User: The target is a protein containing a LexA repressor DNA-binding domain, from unclassified Candidatus Saccharibacteria. Where does this nanobody sit on it?

Target sequence: MNASPQNPRATKKQHELLSFIDGFIKGNGYGPSYREVMRALEYKSVSTVAAHINSLIAKGYLEKTDTSARSLRMAHMPESEQPHSAWLRQALRQKRTTLRTVDTATSREQVAAIDTVARLFDITL

Starting nanobody: EVQLVESGGGVVQPGGSLRLSCVASRIDISDRIMAWYRQTPGNQRDWLATISRRGSTIYADSVKGRFTVSRDNAKNTVYLQMNSLRPEDTALYYCRDLKGSYWGQGTLVTVSS

Co-folded model of the target and the binder:
């Protein structure tokens, strides 16, 4: 969802379609076939998928680089994700939670070390 | 606000199995298409699988045959069963309502010998 001022908005259906295509490309390195889209998003036919895809291309959200089934690409990148700091915070949270289920002198020292690392990097656990 | 809470992550040896859960609140997942993603350090989130409202599934090539997504709408929960885990499956795992732009905190899976 784009929060900045804009006229064209993706409908809820189109947002689902864009999210699926974006994810599929990031996970596989190539675009989904229309049959894969139809199955994943429960469209009635490949023709319906094509119509929605063509609409999103016309709106500037998608592009095709050629006639290949696998050539769909995002024209507008999704918002930036929080890759490094979010990963570290979640890793530290999970380890701290696991260690707290074991109440030993060693596990308490390890929790304190995790809390110290979090403070050094300004991470809220 | 909408919350998706992932759980079930942990440390497992290669070849092992884990089952992740994603419990939703403030939405009813029965009319939602849900997905699982994972993220390794320094990389963007990678899509893994999508499950439709009626239970149709599609998987990324890297996890086909090893991972199974399922849903229990009565519990407002989506699951990811991970079998034959490999060290490259080590990642932070997220679930998502495909309409949503919100990412939860995720659950960490570590596969190490």
């Amino acid at each position: 969802m784009n929060a900045s001022p804009q006229n064209p908005r993706a409908t809820k259906k189109q947002h689902e379609l864009l999210s699926f295509i974006d994810g599929f490309i990031k996970g596989n390195g190539y675009g989904p076939s229309y049959r894969e889209v139809m199955r994943a998003l429960e469209y009635k036919s490949v023709s319906t998928v094509a119509a929605h895809i063509n609409s999103l291309i016309a709106k500037g959200y998608l592009e095709k680089t050629d006639t290949s089934a696998r050539s769909l690409r995002m024209a507008h990148m999704p918002e930036s994700e929080q890759p490094h700091s979010a990963w570290l915070r979640q890793a530290l949270r999970q380890k701290r939670t696991t260690l707290r289920t074991v109440d030993t002198a060693t596990s308490r020292e390890q929790v304190a070390a995790i809390d110290t690392v979090a403070r050094l990097f300004d991470i809220t656990l | 606000e909408v919350q998706l809470v992932e759980s079930g992550g942990g440390v497992v040896q290669p070849g092992g199995s884990l089952r992740l859960s994603c419990v939703a609140s403030r939405i009813d997942i029965s009319d939602r298409i849900m997905a699982w993603y994972r993220q390794t350090p320094g990389n963007q989130r990678d899509w893994l699988a999508t499950i439709s409202r009626r239970g149709s599934t599609i998987y990324a090539d890297s996890v086909k045959g090893r991972f199974t997504v399922s849903r229990d709408n009565a519990k407002n929960t989506v699951y990811l069963q991970m079998n034959s885990l490999r060290p490259e499956d080590t990642a932070l795992y997220y679930c998502r309502d495909l309409k949503g732009s919100y990412w939860g905190q995720g659950t960490l899976v570590t596969v190490s010998s």

Advisor: Mainly on a helical surface and its adjoining loops, between target Lys12 and Glu42. Numbering is sequential along each chain, with no antibody scheme. All structures and outcomes here are computed predictions, and none is a laboratory measurement.

User: What does the binder swap L98K do in CDR3?

Advisor: Predicted affinity decreases sharply. Leu98 lies against target Glu16 and hydrogen-bonds through its backbone to Ser19, while the lysine design has no reliable placement. Despite the nearby acid, this spot may prefer a nonpolar side chain.

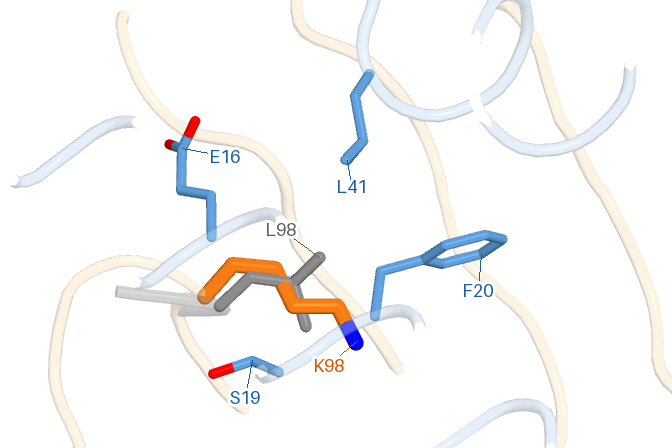
L98K near target Glu16, Ser19 and Phe20, with the old side chain gray, the new one orange and target residues blue. Only one of the repeated predictions is pictured each time, with dashes for its possible hydrogen bonds; only those that persist from model to model count as bonds in the text.

User: And S52N/L98V/S101R?

Advisor: This is a much poorer predicted binder. CDR2's Ser52 normally hydrogen-bonds to target Glu42, and CDR3's Ser101 has no lasting contact. The new complex is too uncertain to read, and no single swap can be blamed.

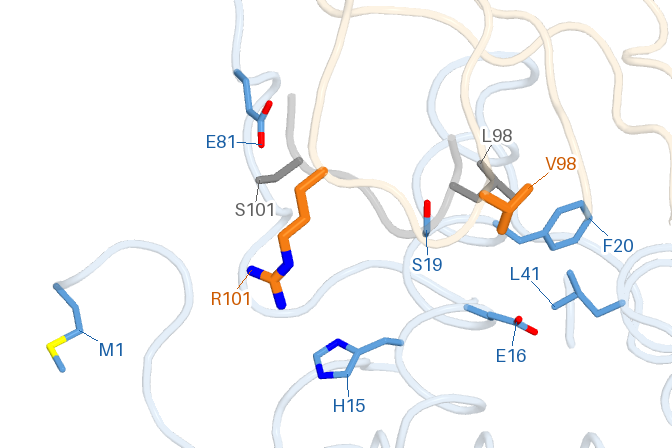
L98V and S101R with target His15, Glu16, Ser19 and Phe20.

User: What about L98F?

Advisor: Predicted affinity is lower, and the binding geometry is uncertain. Phenylalanine is nonpolar too, but its ring may fit poorly beside target Glu16.

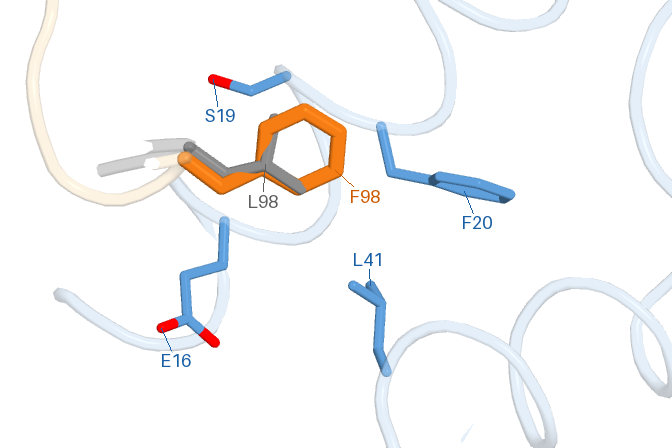
L98F beside target Glu16, Ser19 and Phe20.

User: How does S52T fare?

Advisor: The predicted effect is strongly negative, with no dependable pose. Threonine keeps a hydroxyl that could reach target Glu42, so its extra methyl may crowd a tight spot.

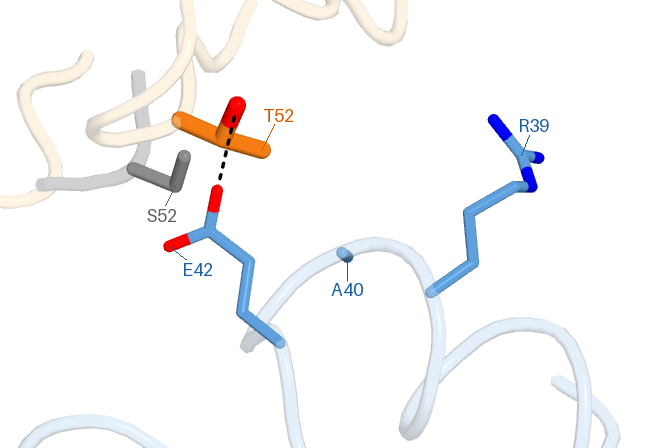
S52T with target Arg39, Ala40 and Glu42.

User: And L98I?

Advisor: Predicted affinity is about the same. Isoleucine keeps both contacts, with target Glu16 and Ser19, suggesting that an aliphatic side chain of this size fits. Framework contacts with target Gln90, Arg93 and Gln94 disappear at no evident cost. The starting design remains the incumbent.

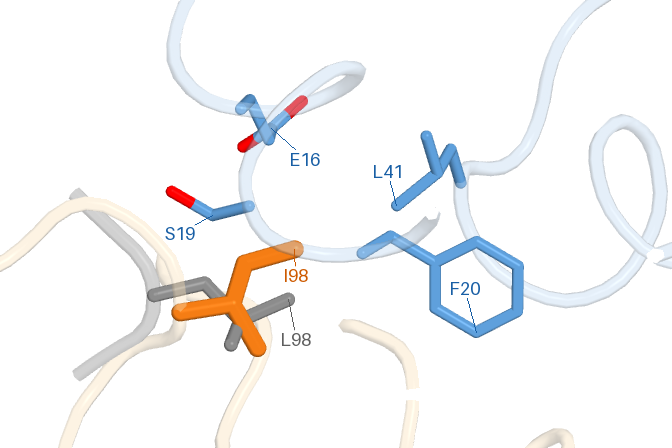
L98I near target Glu16, Ser19 and Phe20.

User: What happens with K99R in CDR3?

Advisor: Predicted affinity increases, making this the incumbent. Lys99 rests against target Lys12 and Glu16, with a backbone hydrogen bond to His15. Arginine concentrates on Glu16 and forms a salt bridge, which may explain the gain.

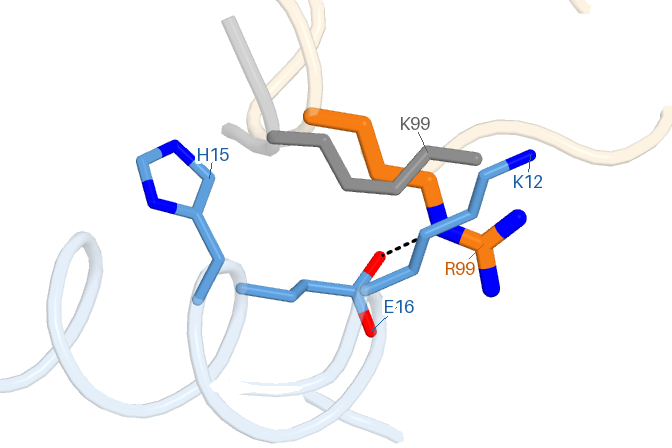
K99R with target Lys12, His15 and Glu16.

User: Then R99S?

Advisor: The predicted effect is neutral, so Arg99 stays. Serine replaces the salt bridge with a hydrogen bond to target Glu16. Binder Ser101 also meets target His15, while binder Arg53 nears the like-charged Lys12. Position 99 apparently needs no positive charge to engage Glu16.

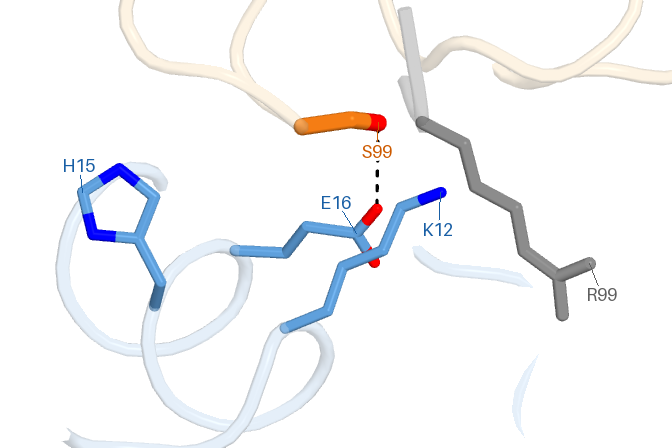
R99S with target Lys12, His15 and Glu16.

User: What does T57E do in CDR2?

Advisor: Predicted affinity hardly moves, and the incumbent stands. Thr57 only grazes target Arg39, and glutamate forms no persistent contact despite its opposite charge. Neighboring Ile58 trades target Glu36 for Ala40.

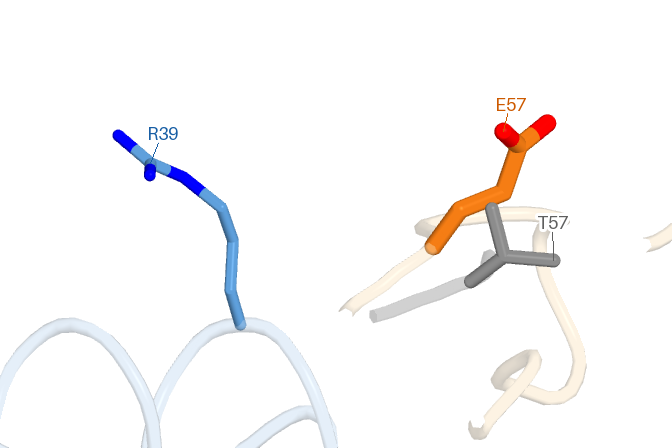
T57E near target Arg39.

User: And S56N, next door?

Advisor: It is a better predicted binder and becomes the incumbent. Serine scarcely reaches target Arg39, whereas asparagine lies against it and hydrogen-bonds to its backbone. The longer polar side chain seems to bridge the gap in this design.

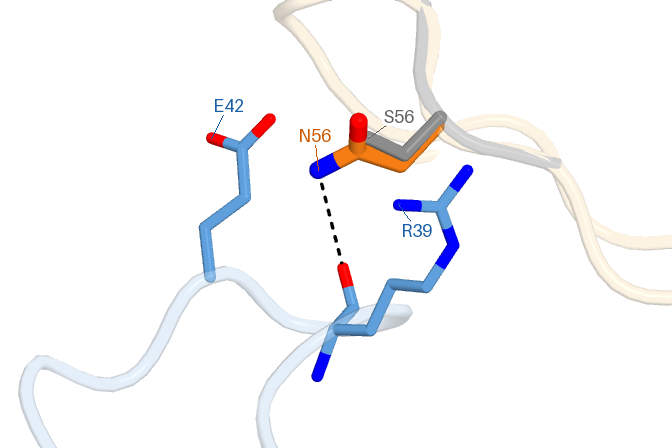
S56N with target Arg39 and Glu42.

User: What about I33T/I58F/R99L?

Advisor: Predicted affinity is higher, and all three swaps carry forward. In CDR1, Thr33 keeps isoleucine's contact with target Leu41 and adds a hydrogen bond to the Ala40 backbone. Phe58 retains target Phe20 and Glu36, loses Phe24 and spreads onto Arg39 and Ala40. Leu99 gives up the salt bridge but lies along target Lys12, Lys13 and Glu16, whose side chains have nonpolar stems.

The binder also shifts: its Trp47 reaches target Gly27 and its Tyr59 bonds to Asn28, while its Arg53 loses a salt bridge and hydrogen bond to Glu42. Broader packing may help, but the credit belongs to the combination.

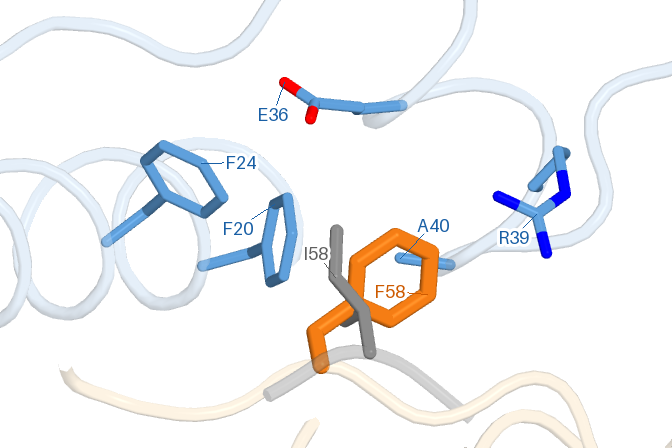
I58F among target Phe20, Phe24, Glu36, Arg39 and Ala40.

User: What if N56S restores the serine?

Advisor: Predicted affinity is essentially unchanged, and Asn56 is kept. The hydrogen bonds to target Arg39 vanish, but the pose shifts and binder Arg53 regains its salt bridge to Glu42, perhaps compensating. Asparagine's advantage seems to depend on its surroundings.

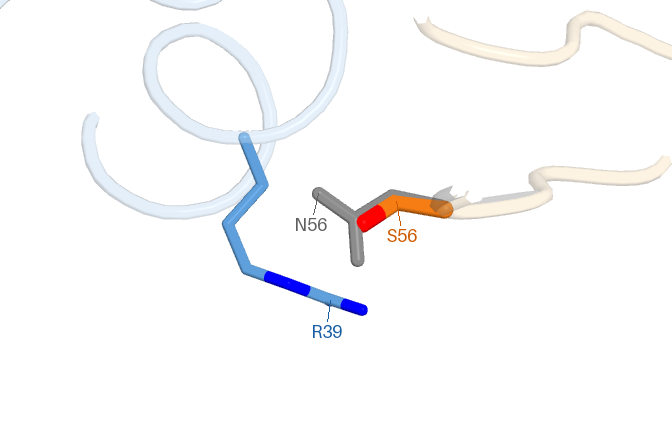
N56S beside target Arg39.

User: And T33L/R54Y/N56L?

Advisor: Predicted affinity decreases steeply, and no trustworthy pose emerges. The swaps remove the polar groups that bond to target Ala40, Glu42 and Arg39, respectively. Those losses or the added bulk could be responsible, and their shares cannot be separated.

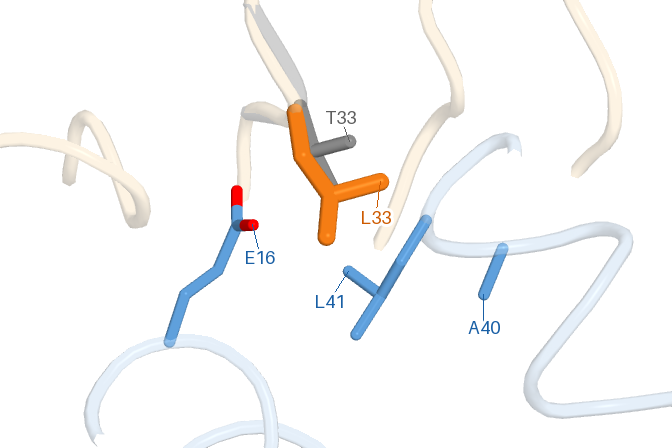
T33L with target Glu16, Ala40 and Leu41.

User: How does S101N do?

Advisor: The predicted effect is positive, giving a new incumbent. The pose shifts, but neither serine nor asparagine touches the target consistently, so the contacts do not explain the gain.

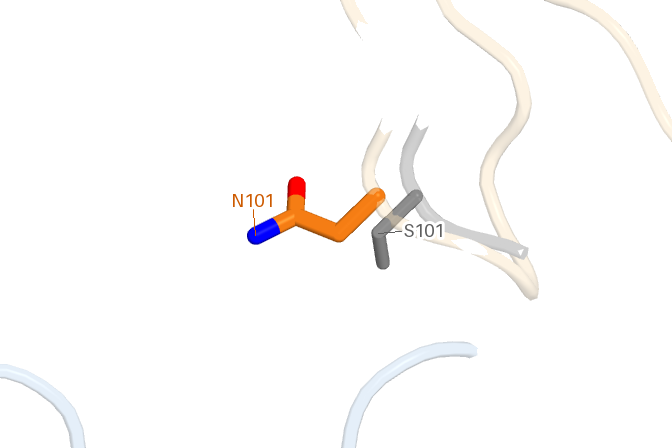
S101N, with no target residue close enough to be drawn.

User: What about R54W in CDR2?

Advisor: Predicted affinity is far lower. Arg54 forms a salt bridge with target Glu42, while tryptophan finds no stable partner. The binder moves, and its Trp47, Asn56 and Lys64 lose contacts with target Gly27, Arg39 and Asn28. The charge pair may anchor the loop, though the ring's bulk could also matter.

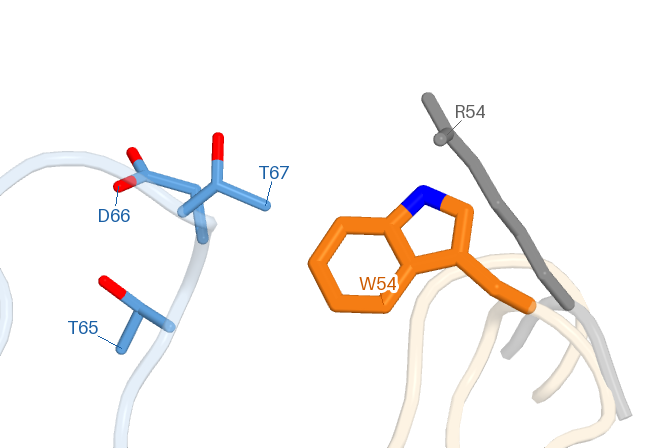
R54W with target Thr65, Asp66 and Thr67.

User: And T33S?

Advisor: Predicted affinity holds level, so Thr33 stays. Serine preserves the hydrogen bond to target Ala40 but leaves Leu41. Binder Trp47 and Leu98 also lose contact with target Gly27 and Phe20, respectively. Threonine's methyl appears dispensable.

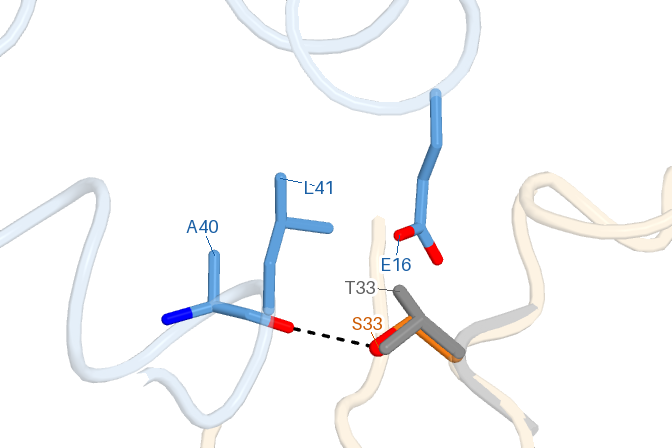
T33S near target Glu16, Ala40 and Leu41.

User: What does T50D do in CDR2?

Advisor: It makes a far poorer predicted binder, with no credible placement. Thr50 sits against target Phe20, and burying a carboxylate beside that ring is probably costly.

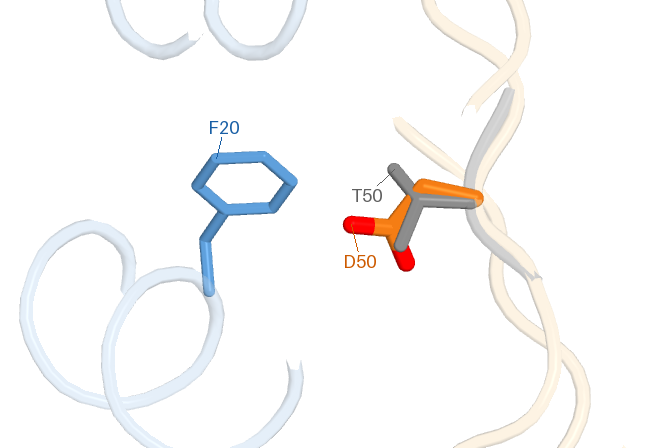
T50D beside target Phe20.

User: Which design is best overall?

Advisor: The incumbent, carrying I33T/S56N/I58F/K99L/S101N. Its predicted affinity is far higher than the starting design's, and its interface is modelled with confidence.

Its sequence: EVQLVESGGGVVQPGGSLRLSCVASRIDISDRTMAWYRQTPGNQRDWLATISRRGNTFYADSVKGRFTVSRDNAKNTVYLQMNSLRPEDTALYYCRDLLGNYWGQGTLVTVSS

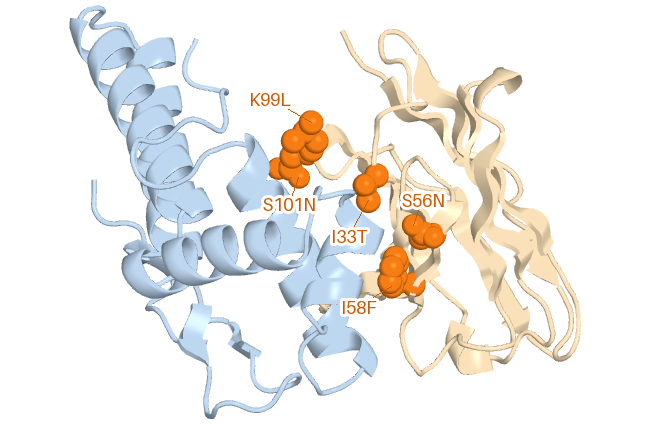
The whole final complex, with the target pale blue, the binder pale orange and side chains that differ from the start as orange spheres.

User: So what does this target want from a binder?

Advisor: The predictions favor uncharged packing around target Phe20, supplied by binder Thr50, Phe58 and leucine or isoleucine at 98, with framework Trp47 covering target Gly23, Phe24 and Gly27. At the polar edge, they favor the small Ser52 and the positive Arg54 facing target Glu42.

Other positions allow more choice. Threonine or serine at 33 bonds to the target's Ala40 backbone, and asparagine at 56 reaches Arg39, though its benefit depends on context. Position 99 meets target Glu16 through a salt bridge, a hydrogen bond or packing. Asn101 is favored for reasons that remain unclear.

The predictions argue against aspartate at 50, branching at 52, tryptophan at 54, and lysine or phenylalanine at 98.